# A nanobody interface with a HypC/HybG/HupF family chaperone

The starting design was a 125-residue nanobody directed at a HypC/HybG/HupF family hydrogenase formation chaperone. All structures and binding outcomes described here were computed, not measured. Residues are numbered sequentially along each chain, not by an antibody scheme.

Target sequence: MCLAIPGKIVKIEGKTAEIDYSGEKRTANTSLIEVNKGDYVIVNAGFIMEKLNKEQAEQAIKEWENAGREDERNR

Starting design: DVQLVESGGGLVNPGGSLRLSCAASGRDAIGDIMGWFRQAPGKEREFVVAINPDGLTKDAVSLEGRFTISRDNAKNTVYLQINSLRPEDTAVYYCASFKVDPDDFHGFGDEEIYWGQGTLVTVSS

Backbone model:
Amino acid sequence: MCLAIPGKIVKIEGKTAEIDYSGEKRTANTSLIEVNKGDYVIVNAGFIMEKLNKEQAEQAIKEWENAGREDERNR
Amino acid sequence: DVQLVESGGGLVNPGGSLRLSCAASGRDAIGDIMGWFRQAPGKEREFVVAINPDGLTKDAVSLEGRFTISRDNAKNTVYLQINSLRPEDTAVYYCASFKVDPDDFHGFGDEEIYWGQGTLVTVSS
């Protein structure tokens, strides 16, 4: 649903990364670009496609988290 | 099992435009996600733009819409239109094809990614 938002790589095992989305973890394929633990990334169709710099990723995550929490409370 | 050959690179002036082609052979790539990546000297390969089988495109956040992908399924070819070229766009541009696995709960297949050999774009300073 919100897989277009940035996530943070918390673990890499072979061709697979575990990516944290504000406490929710999902996996993605690491074969398209070089990535490291701690990188902020955008996933499309199960592949890590783009790295974002930390400032861009943190801003986007904060905006998404604020909008999501407000939506859930206000319904 | 798909082979990709990029073409159309060359030397261009800043502010110019260029269209790259990526011809697929060996099988059709109609069902694949097709993408463009680039690698500047001394830098890691980075994402530029991709198109899925339904025609939906996604471009890299940092590139501000200067890069447009299109697909011609009849020619088994994808194109990259590069506008407002800047010296920092100097790189080898790679086409990539990655298969969409319809049984996706296994996640990511082993060798589903195919790369072309690349075409060099040089933007003069």
């Amino acid at each position: 649903m919100c897989l277009a938002i940035p996530g943070k790589i918390v673990k890499i095992e072979g061709k697979t990364a575990e990516i944290d989305y504000s406490g929710e973890k999902r996996t993605a394929n690491t074969s398209l670009i070089e990535v490291n633990k701690g990188d902020y990334v955008i996933v499309n169709a199960g592949f890590i496609m783009e790295k974002l710099n930390k400032e861009q990723a943190e801003q986007a995550i904060k905006e998404w988290e604020n909008a999501g929490r407000e939506d859930e409370r206000n319904r | 099992d798909v082979q990709l050959v990029e073409s159309g690179g060359g030397l261009v002036n800043p502010g110019g435009s260029l269209r790259l082609s990526c011809a697929a052979s060996g099988r059709d790539a109609i069902g694949d996600i097709m993408g463009w990546f680039r690698q500047a000297p001394g830098k890691e390969r980075e994402f530029v733009v991709a198109i899925n089988p339904d025609g939906l495109t996604k471009d890299a956040v940092s590139l501000e819409g200067r890069f447009t992908i299109s697909r011609d399924n009849a020619k088994n070819t994808v194109y990259l239109q590069i506008n407002s070229l800047r010296p920092e766009d100097t790189a080898v541009y790679y086409c990539a094809s990655f298969k969409v696995d319809p049984d996706d709960f296994h996640g990511f297949g082993d060798e589903e990614i195919y790369w072309g050999q690349g075409t060099l774009v040089t933007v003069s300073s």

The nanobody sat on the target's strands and adjoining loops. Binder Phe37, Phe98, Ile113 and Trp115 gathered around target Leu32, with Phe98 and Ile113 also meeting target Phe47. Binder Phe47 and Val61 lay against target Glu50, and binder Phe108 covered target Thr27, Ala28, Asn29 and Gly46. Salt bridges joined binder Glu44 to target Lys51 and binder Glu111 to target Lys15.

Every swap was made in the binder, on the best design so far, called the current lead.

## CDR3 and its neighbours

The first mutant changed glycine 109 to leucine, glutamate 111 to tryptophan and isoleucine 113 to asparagine. Its predicted binding was impaired, and no reliable pose emerged. It gave up the salt bridge to target Lys15 and put a polar amide where Ile113 had met target Leu32 and Phe47; either could have mattered.

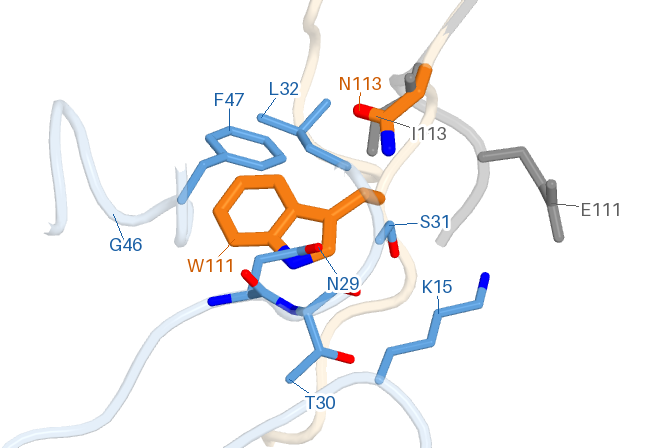
Glutamate 111 to tryptophan and isoleucine 113 to asparagine, laid onto the earlier pose near target Lys15, Leu32 and Phe47, with old side chains gray, new ones orange and target residues blue. In every panel, a dashed line is a polar contact in that particular model; the text goes by what most predictions agree on, which may be fewer bonds.

With alanine 50 to proline, lysine 58 to leucine, phenylalanine 98 to asparagine and isoleucine 113 to glutamine, modelled association deteriorated sharply. The complex could not be placed with confidence. Both CDR3 residues against target Leu32 had become polar, and proline may have disturbed the binder's own strand.

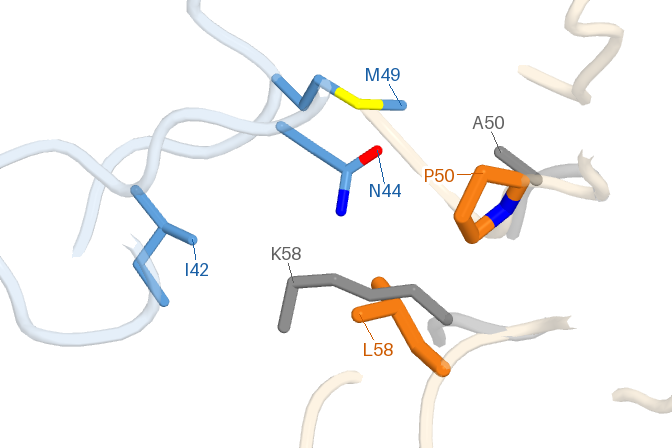
Lysine 58 to leucine and alanine 50 to proline, laid onto the earlier pose near target Ile42, Asn44 and Met49.

The binder bearing aspartate 59 to threonine, phenylalanine 108 to tyrosine, aspartate 110 to tyrosine and isoleucine 113 to serine was predicted to stick far worse than the current lead. Its pose was uncertain. The aspartates had only grazed the target, so shrinking Ile113 to a polar stub was a likelier cause.

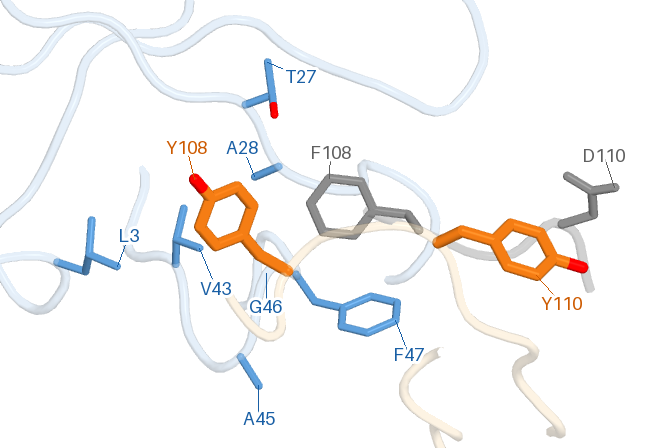
Phenylalanine 108 and aspartate 110, each to tyrosine, laid onto the earlier pose near target Thr27, Ala28 and Gly46.

Changing aspartate 32 to tryptophan, glycine 109 to glutamate and glutamate 111 to lysine left computed binding about as it was. Neither Trp32 nor Glu109 held a steady contact. Lys111 lost the bridge to target Lys15 but rested on target Phe47, while binder Val100 reached target Ala45. The bridge therefore appeared dispensable.

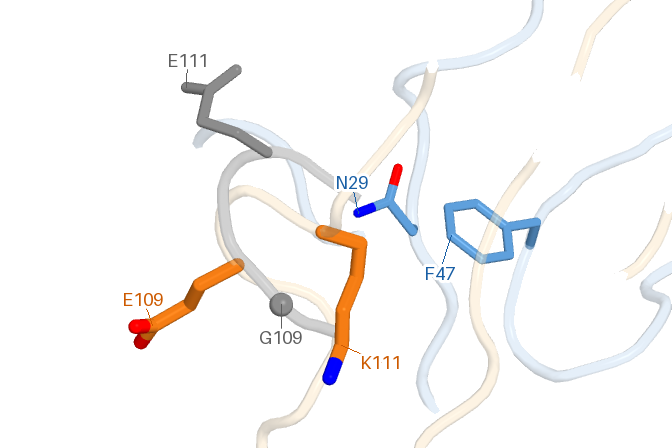
Glutamate 111 to lysine and glycine 109 to glutamate near target Asn29 and Phe47, with the old binder laid onto the new pose.

## The patch around target Leu32 and Phe47

For aspartate 59 to arginine, phenylalanine 98 to valine, phenylalanine 108 to tyrosine and glutamate 111 to glutamine, predicted binding was weaker. No dependable pose resulted. Valine, although hydrophobic, may have been too short to span target Leu32, Phe47 and Met49 as Phe98 had.

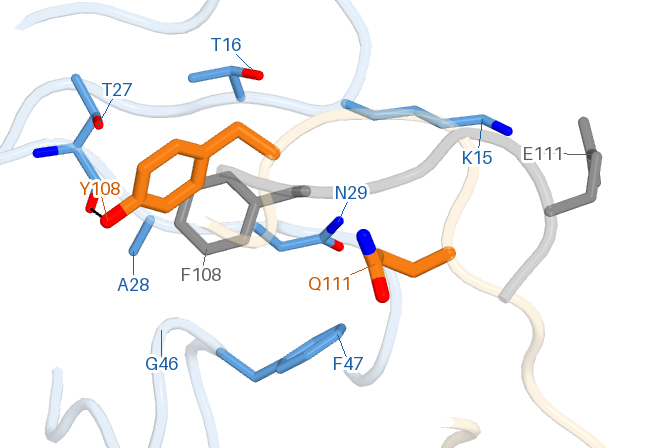
Phenylalanine 108 to tyrosine and glutamate 111 to glutamine near target Lys15, Thr27 and Asn29.

With phenylalanine 98 to tyrosine, aspartate 110 to serine and isoleucine 113 to methionine, association fell steeply in the model, leaving the pose unresolved. Tyrosine brought a hydroxyl to a nonpolar patch, and methionine replaced a compact, branched contact with a flexible chain. Either might have fitted poorly.

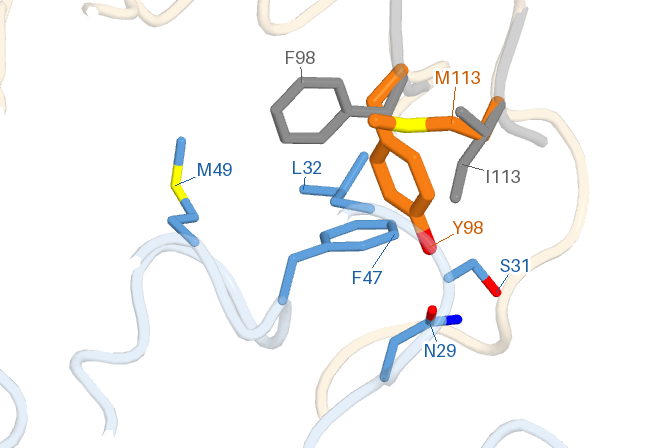
Phenylalanine 98 to tyrosine and isoleucine 113 to methionine, laid onto the earlier pose near target Leu32, Phe47 and Met49.

A mutant carrying phenylalanine 98 to glutamine, aspartate 110 to glutamate and isoleucine 113 to valine was expected to bind much worse than the current lead. It too lacked a trustworthy pose. The least conservative swap, an amide for the ring at 98, was the main suspect.

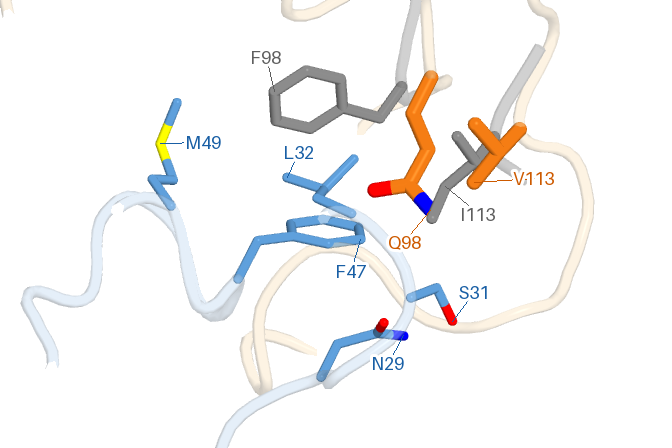
Phenylalanine 98 to glutamine and isoleucine 113 to valine, laid onto the earlier pose near target Leu32, Phe47 and Met49.

Swapping phenylalanine 98 to leucine, phenylalanine 108 to tyrosine and aspartate 110 to tyrosine made little difference to predicted binding. Leu98 kept target Leu32, Phe47 and Met49, so an aromatic ring seemed unnecessary there. Tyr108 retained only target Thr27 and Ala28, Tyr110 made no lasting contact, and binder Ile33 settled against target Ala45.

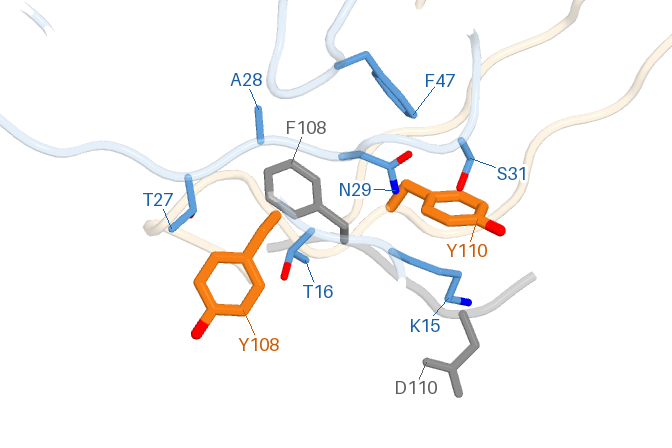
Phenylalanine 108 and aspartate 110, each to tyrosine, near target Lys15, Thr27 and Ala28.

In the mutant with isoleucine 33 to valine, phenylalanine 108 to tyrosine and isoleucine 113 to lysine, computed binding was severely impaired. No clear pose was found. Tyr108 had just been tolerated and Ile33 was peripheral, which pointed to the charge introduced beside target Leu32 and Phe47.

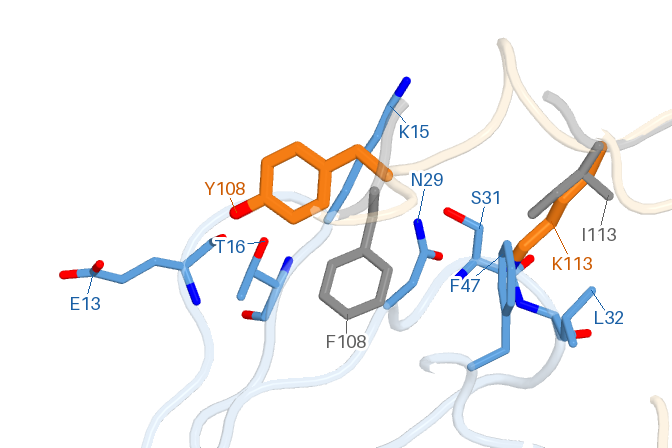
Phenylalanine 108 to tyrosine and isoleucine 113 to lysine, laid onto the earlier pose near target Lys15, Leu32 and Phe47.

With phenylalanine 98 to tryptophan, glutamate 111 to aspartate and isoleucine 113 to aspartate, predicted association worsened greatly, again without a settled pose. A larger ring may have crowded the patch, and burying a carboxylate there would be costly. The starting design remained the current lead.

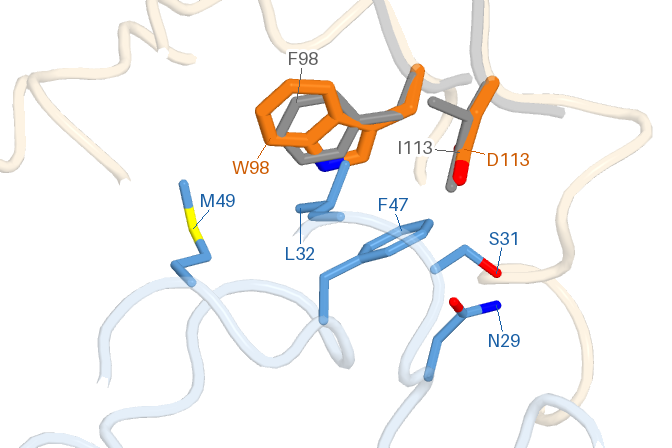
Phenylalanine 98 to tryptophan and isoleucine 113 to aspartate, laid onto the earlier pose near target Leu32, Phe47 and Met49.

## CDR2 and CDR3 along the target's strands

The binder bearing lysine 58 to methionine, phenylalanine 98 to leucine, phenylalanine 108 to tyrosine and glutamate 111 to tryptophan was predicted to stick better than the current lead. Lys58 had only brushed target Ile42 and Asn44, whereas uncharged Met58 packed against both and reached Met49. Trp111 traded the salt bridge for contact with target Asn29 and Phe47, and binder Ile33 met target Asn44 and Ala45. Leu98 kept its partners, while Tyr108 disengaged.

Since Leu98 and Tyr108 had appeared together in a neutral mutant, Met58 and Trp111 were the likelier contributors, though neither was isolated. All four swaps were carried forward.

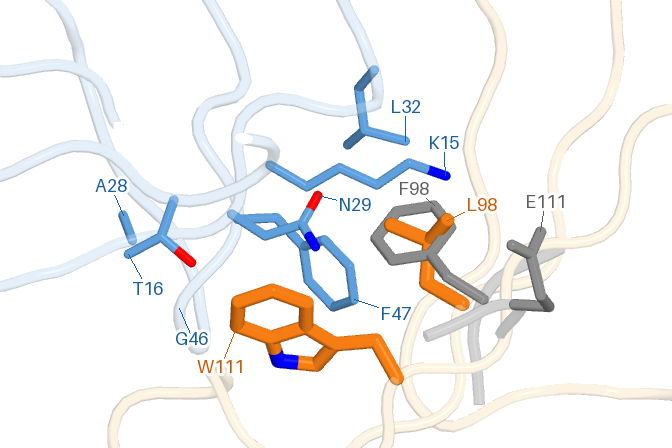
Phenylalanine 98 to leucine and glutamate 111 to tryptophan near target Lys15, Asn29, Leu32 and Phe47.

Changing alanine 50 to valine, histidine 106 to glutamine and isoleucine 113 to valine left modelled binding roughly level. Val113 preserved the packing on target Leu32 and Phe47, and Gln106 stayed marginal. Val50 gained a firmer contact with target Met49, perhaps offset by binder Ile33 leaving target Asn44 and Ala45. These swaps were not kept.

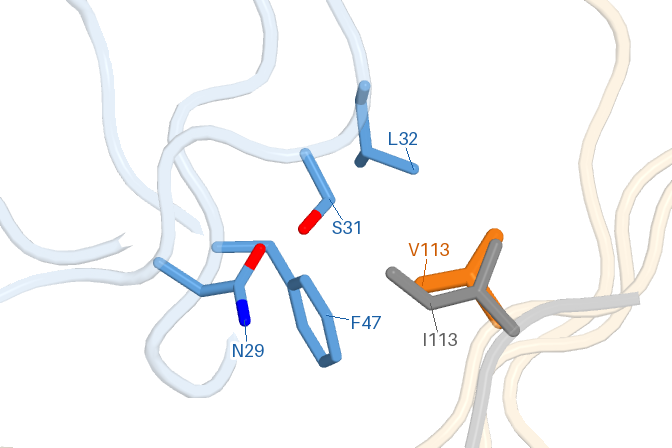
Isoleucine 113 to valine near target Leu32 and Phe47.

For threonine 57 to leucine, leucine 98 to phenylalanine and glycine 107 to serine, predicted binding was essentially unchanged, and the current lead stood. Phe98 met the same target residues as leucine, and Ser107 stayed clear. Leu57 reached target Asn44 and Tyr108 reached target Thr16, but binder Ile33 lost its contacts and Val100 left target Phe47.

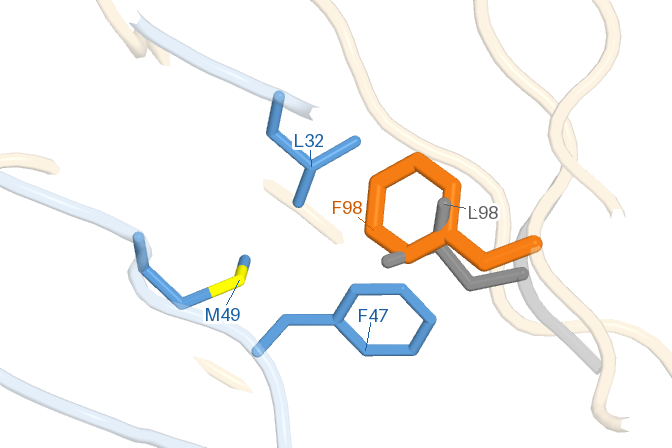
Leucine 98 to phenylalanine near target Leu32, Phe47 and Met49.

With alanine 50 to threonine, methionine 58 to glutamine and isoleucine 113 to methionine, computed association deteriorated. Thr50 hydrogen-bonded to target Asn44 and packed on Met49, but Gln58 only skimmed the surface that Met58 had covered. Met113 lay on target Ser31 and Leu32, abandoning Phe47, and binder Ile33 and Val100 also lost contacts. The new hydrogen bond apparently could not repay the lost packing.

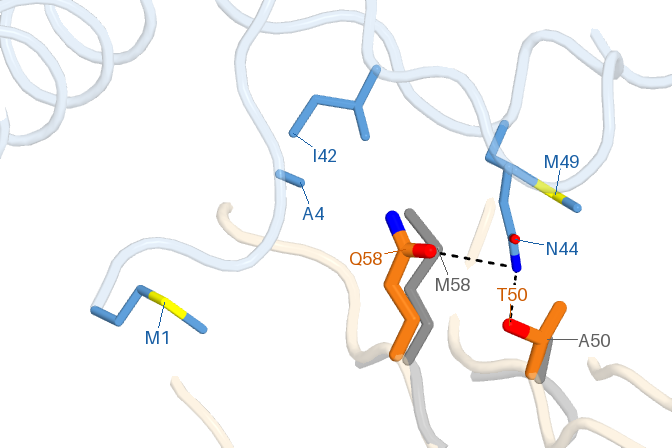
Methionine 58 to glutamine and alanine 50 to threonine near target Ile42, Asn44 and Met49.

The mutant combining threonine 57 to isoleucine, leucine 98 to arginine, lysine 99 to glutamine and tryptophan 111 to alanine was predicted to hold far less well than the current lead. No credible pose remained. Arginine put a charge into the hydrophobic patch, a plausible cause, while alanine removed the ring lying on target Asn29 and Phe47.

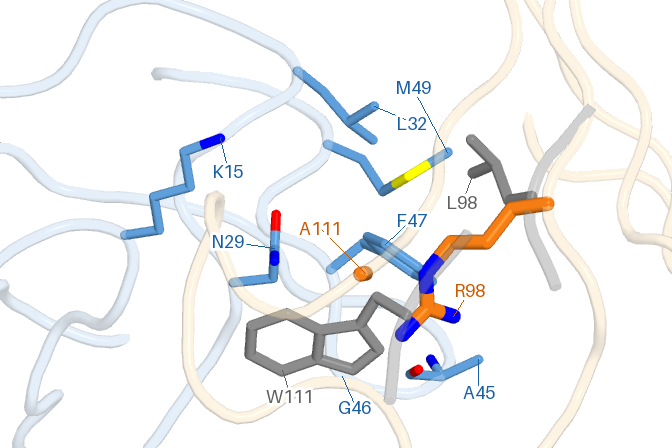
Leucine 98 to arginine and tryptophan 111 to alanine, laid onto the earlier pose near target Asn29, Leu32, Phe47 and Met49.

Swapping tyrosine 108 to proline, tryptophan 111 to lysine and isoleucine 113 to valine boosted predicted binding, and all three swaps were kept. Val113 held target Leu32 and Phe47 as isoleucine had. Neither Pro108 nor Lys111 touched the target steadily, so Trp111's packing was lost, as was the contact of binder Ile33 with target Asn44. The contacts did not explain the gain, although proline may have stiffened the loop.

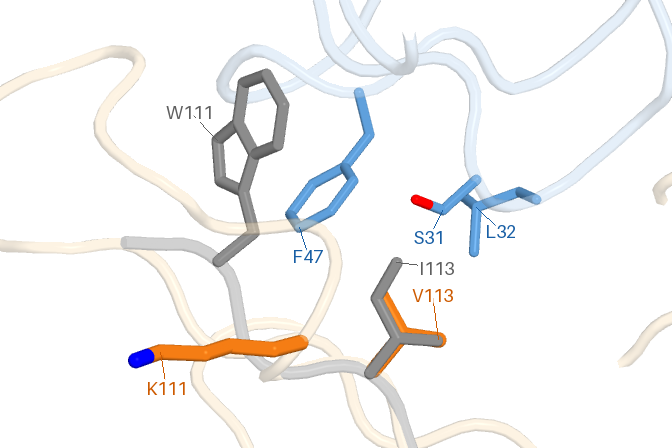
Tryptophan 111 to lysine and isoleucine 113 to valine near target Ser31, Leu32 and Phe47, with the old binder laid onto the new pose.

## The complex as a whole

That mutant was the best overall, differing from the start by Met58, Leu98, Pro108, Lys111 and Val113. It was predicted to bind far better than the starting design, with a moderately confident interface.

Final design: DVQLVESGGGLVNPGGSLRLSCAASGRDAIGDIMGWFRQAPGKEREFVVAINPDGLTMDAVSLEGRFTISRDNAKNTVYLQINSLRPEDTAVYYCASLKVDPDDFHGPGDKEVYWGQGTLVTVSS

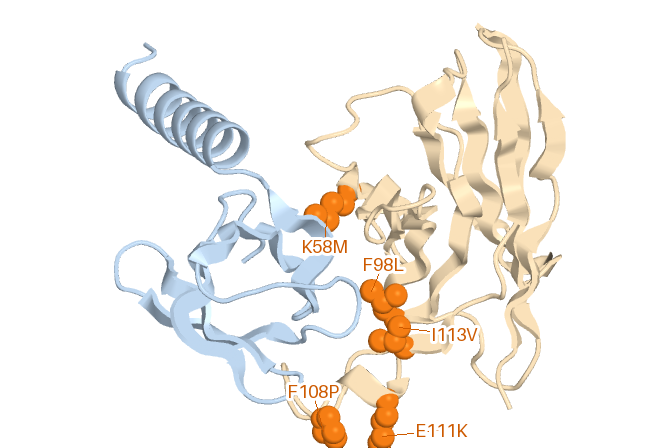
The final complex, with the target pale blue, the binder pale orange and the side chains that differ from the start as orange spheres.

The predictions favored hydrophobic cover of target Leu32, Phe47 and Met49, with leucine or phenylalanine at binder position 98 and isoleucine or valine at 113. They also favored methionine at 58, against target Ile42, Asn44 and Met49. Positions 108 and 111 needed no direct contact.

The framework, never varied, supplied much of the remaining interface. Binder Phe37 and Trp115 packed on target Leu32, Arg45 hydrogen-bonded to its backbone, and Glu44 paired with target Lys51. Binder Phe47, Val61 and Ser62 held target Glu50.

Although no swap was tested alone, the predictions argued against polar or charged residues at 98 and 113, against valine or tryptophan at 98, and against methionine at 113.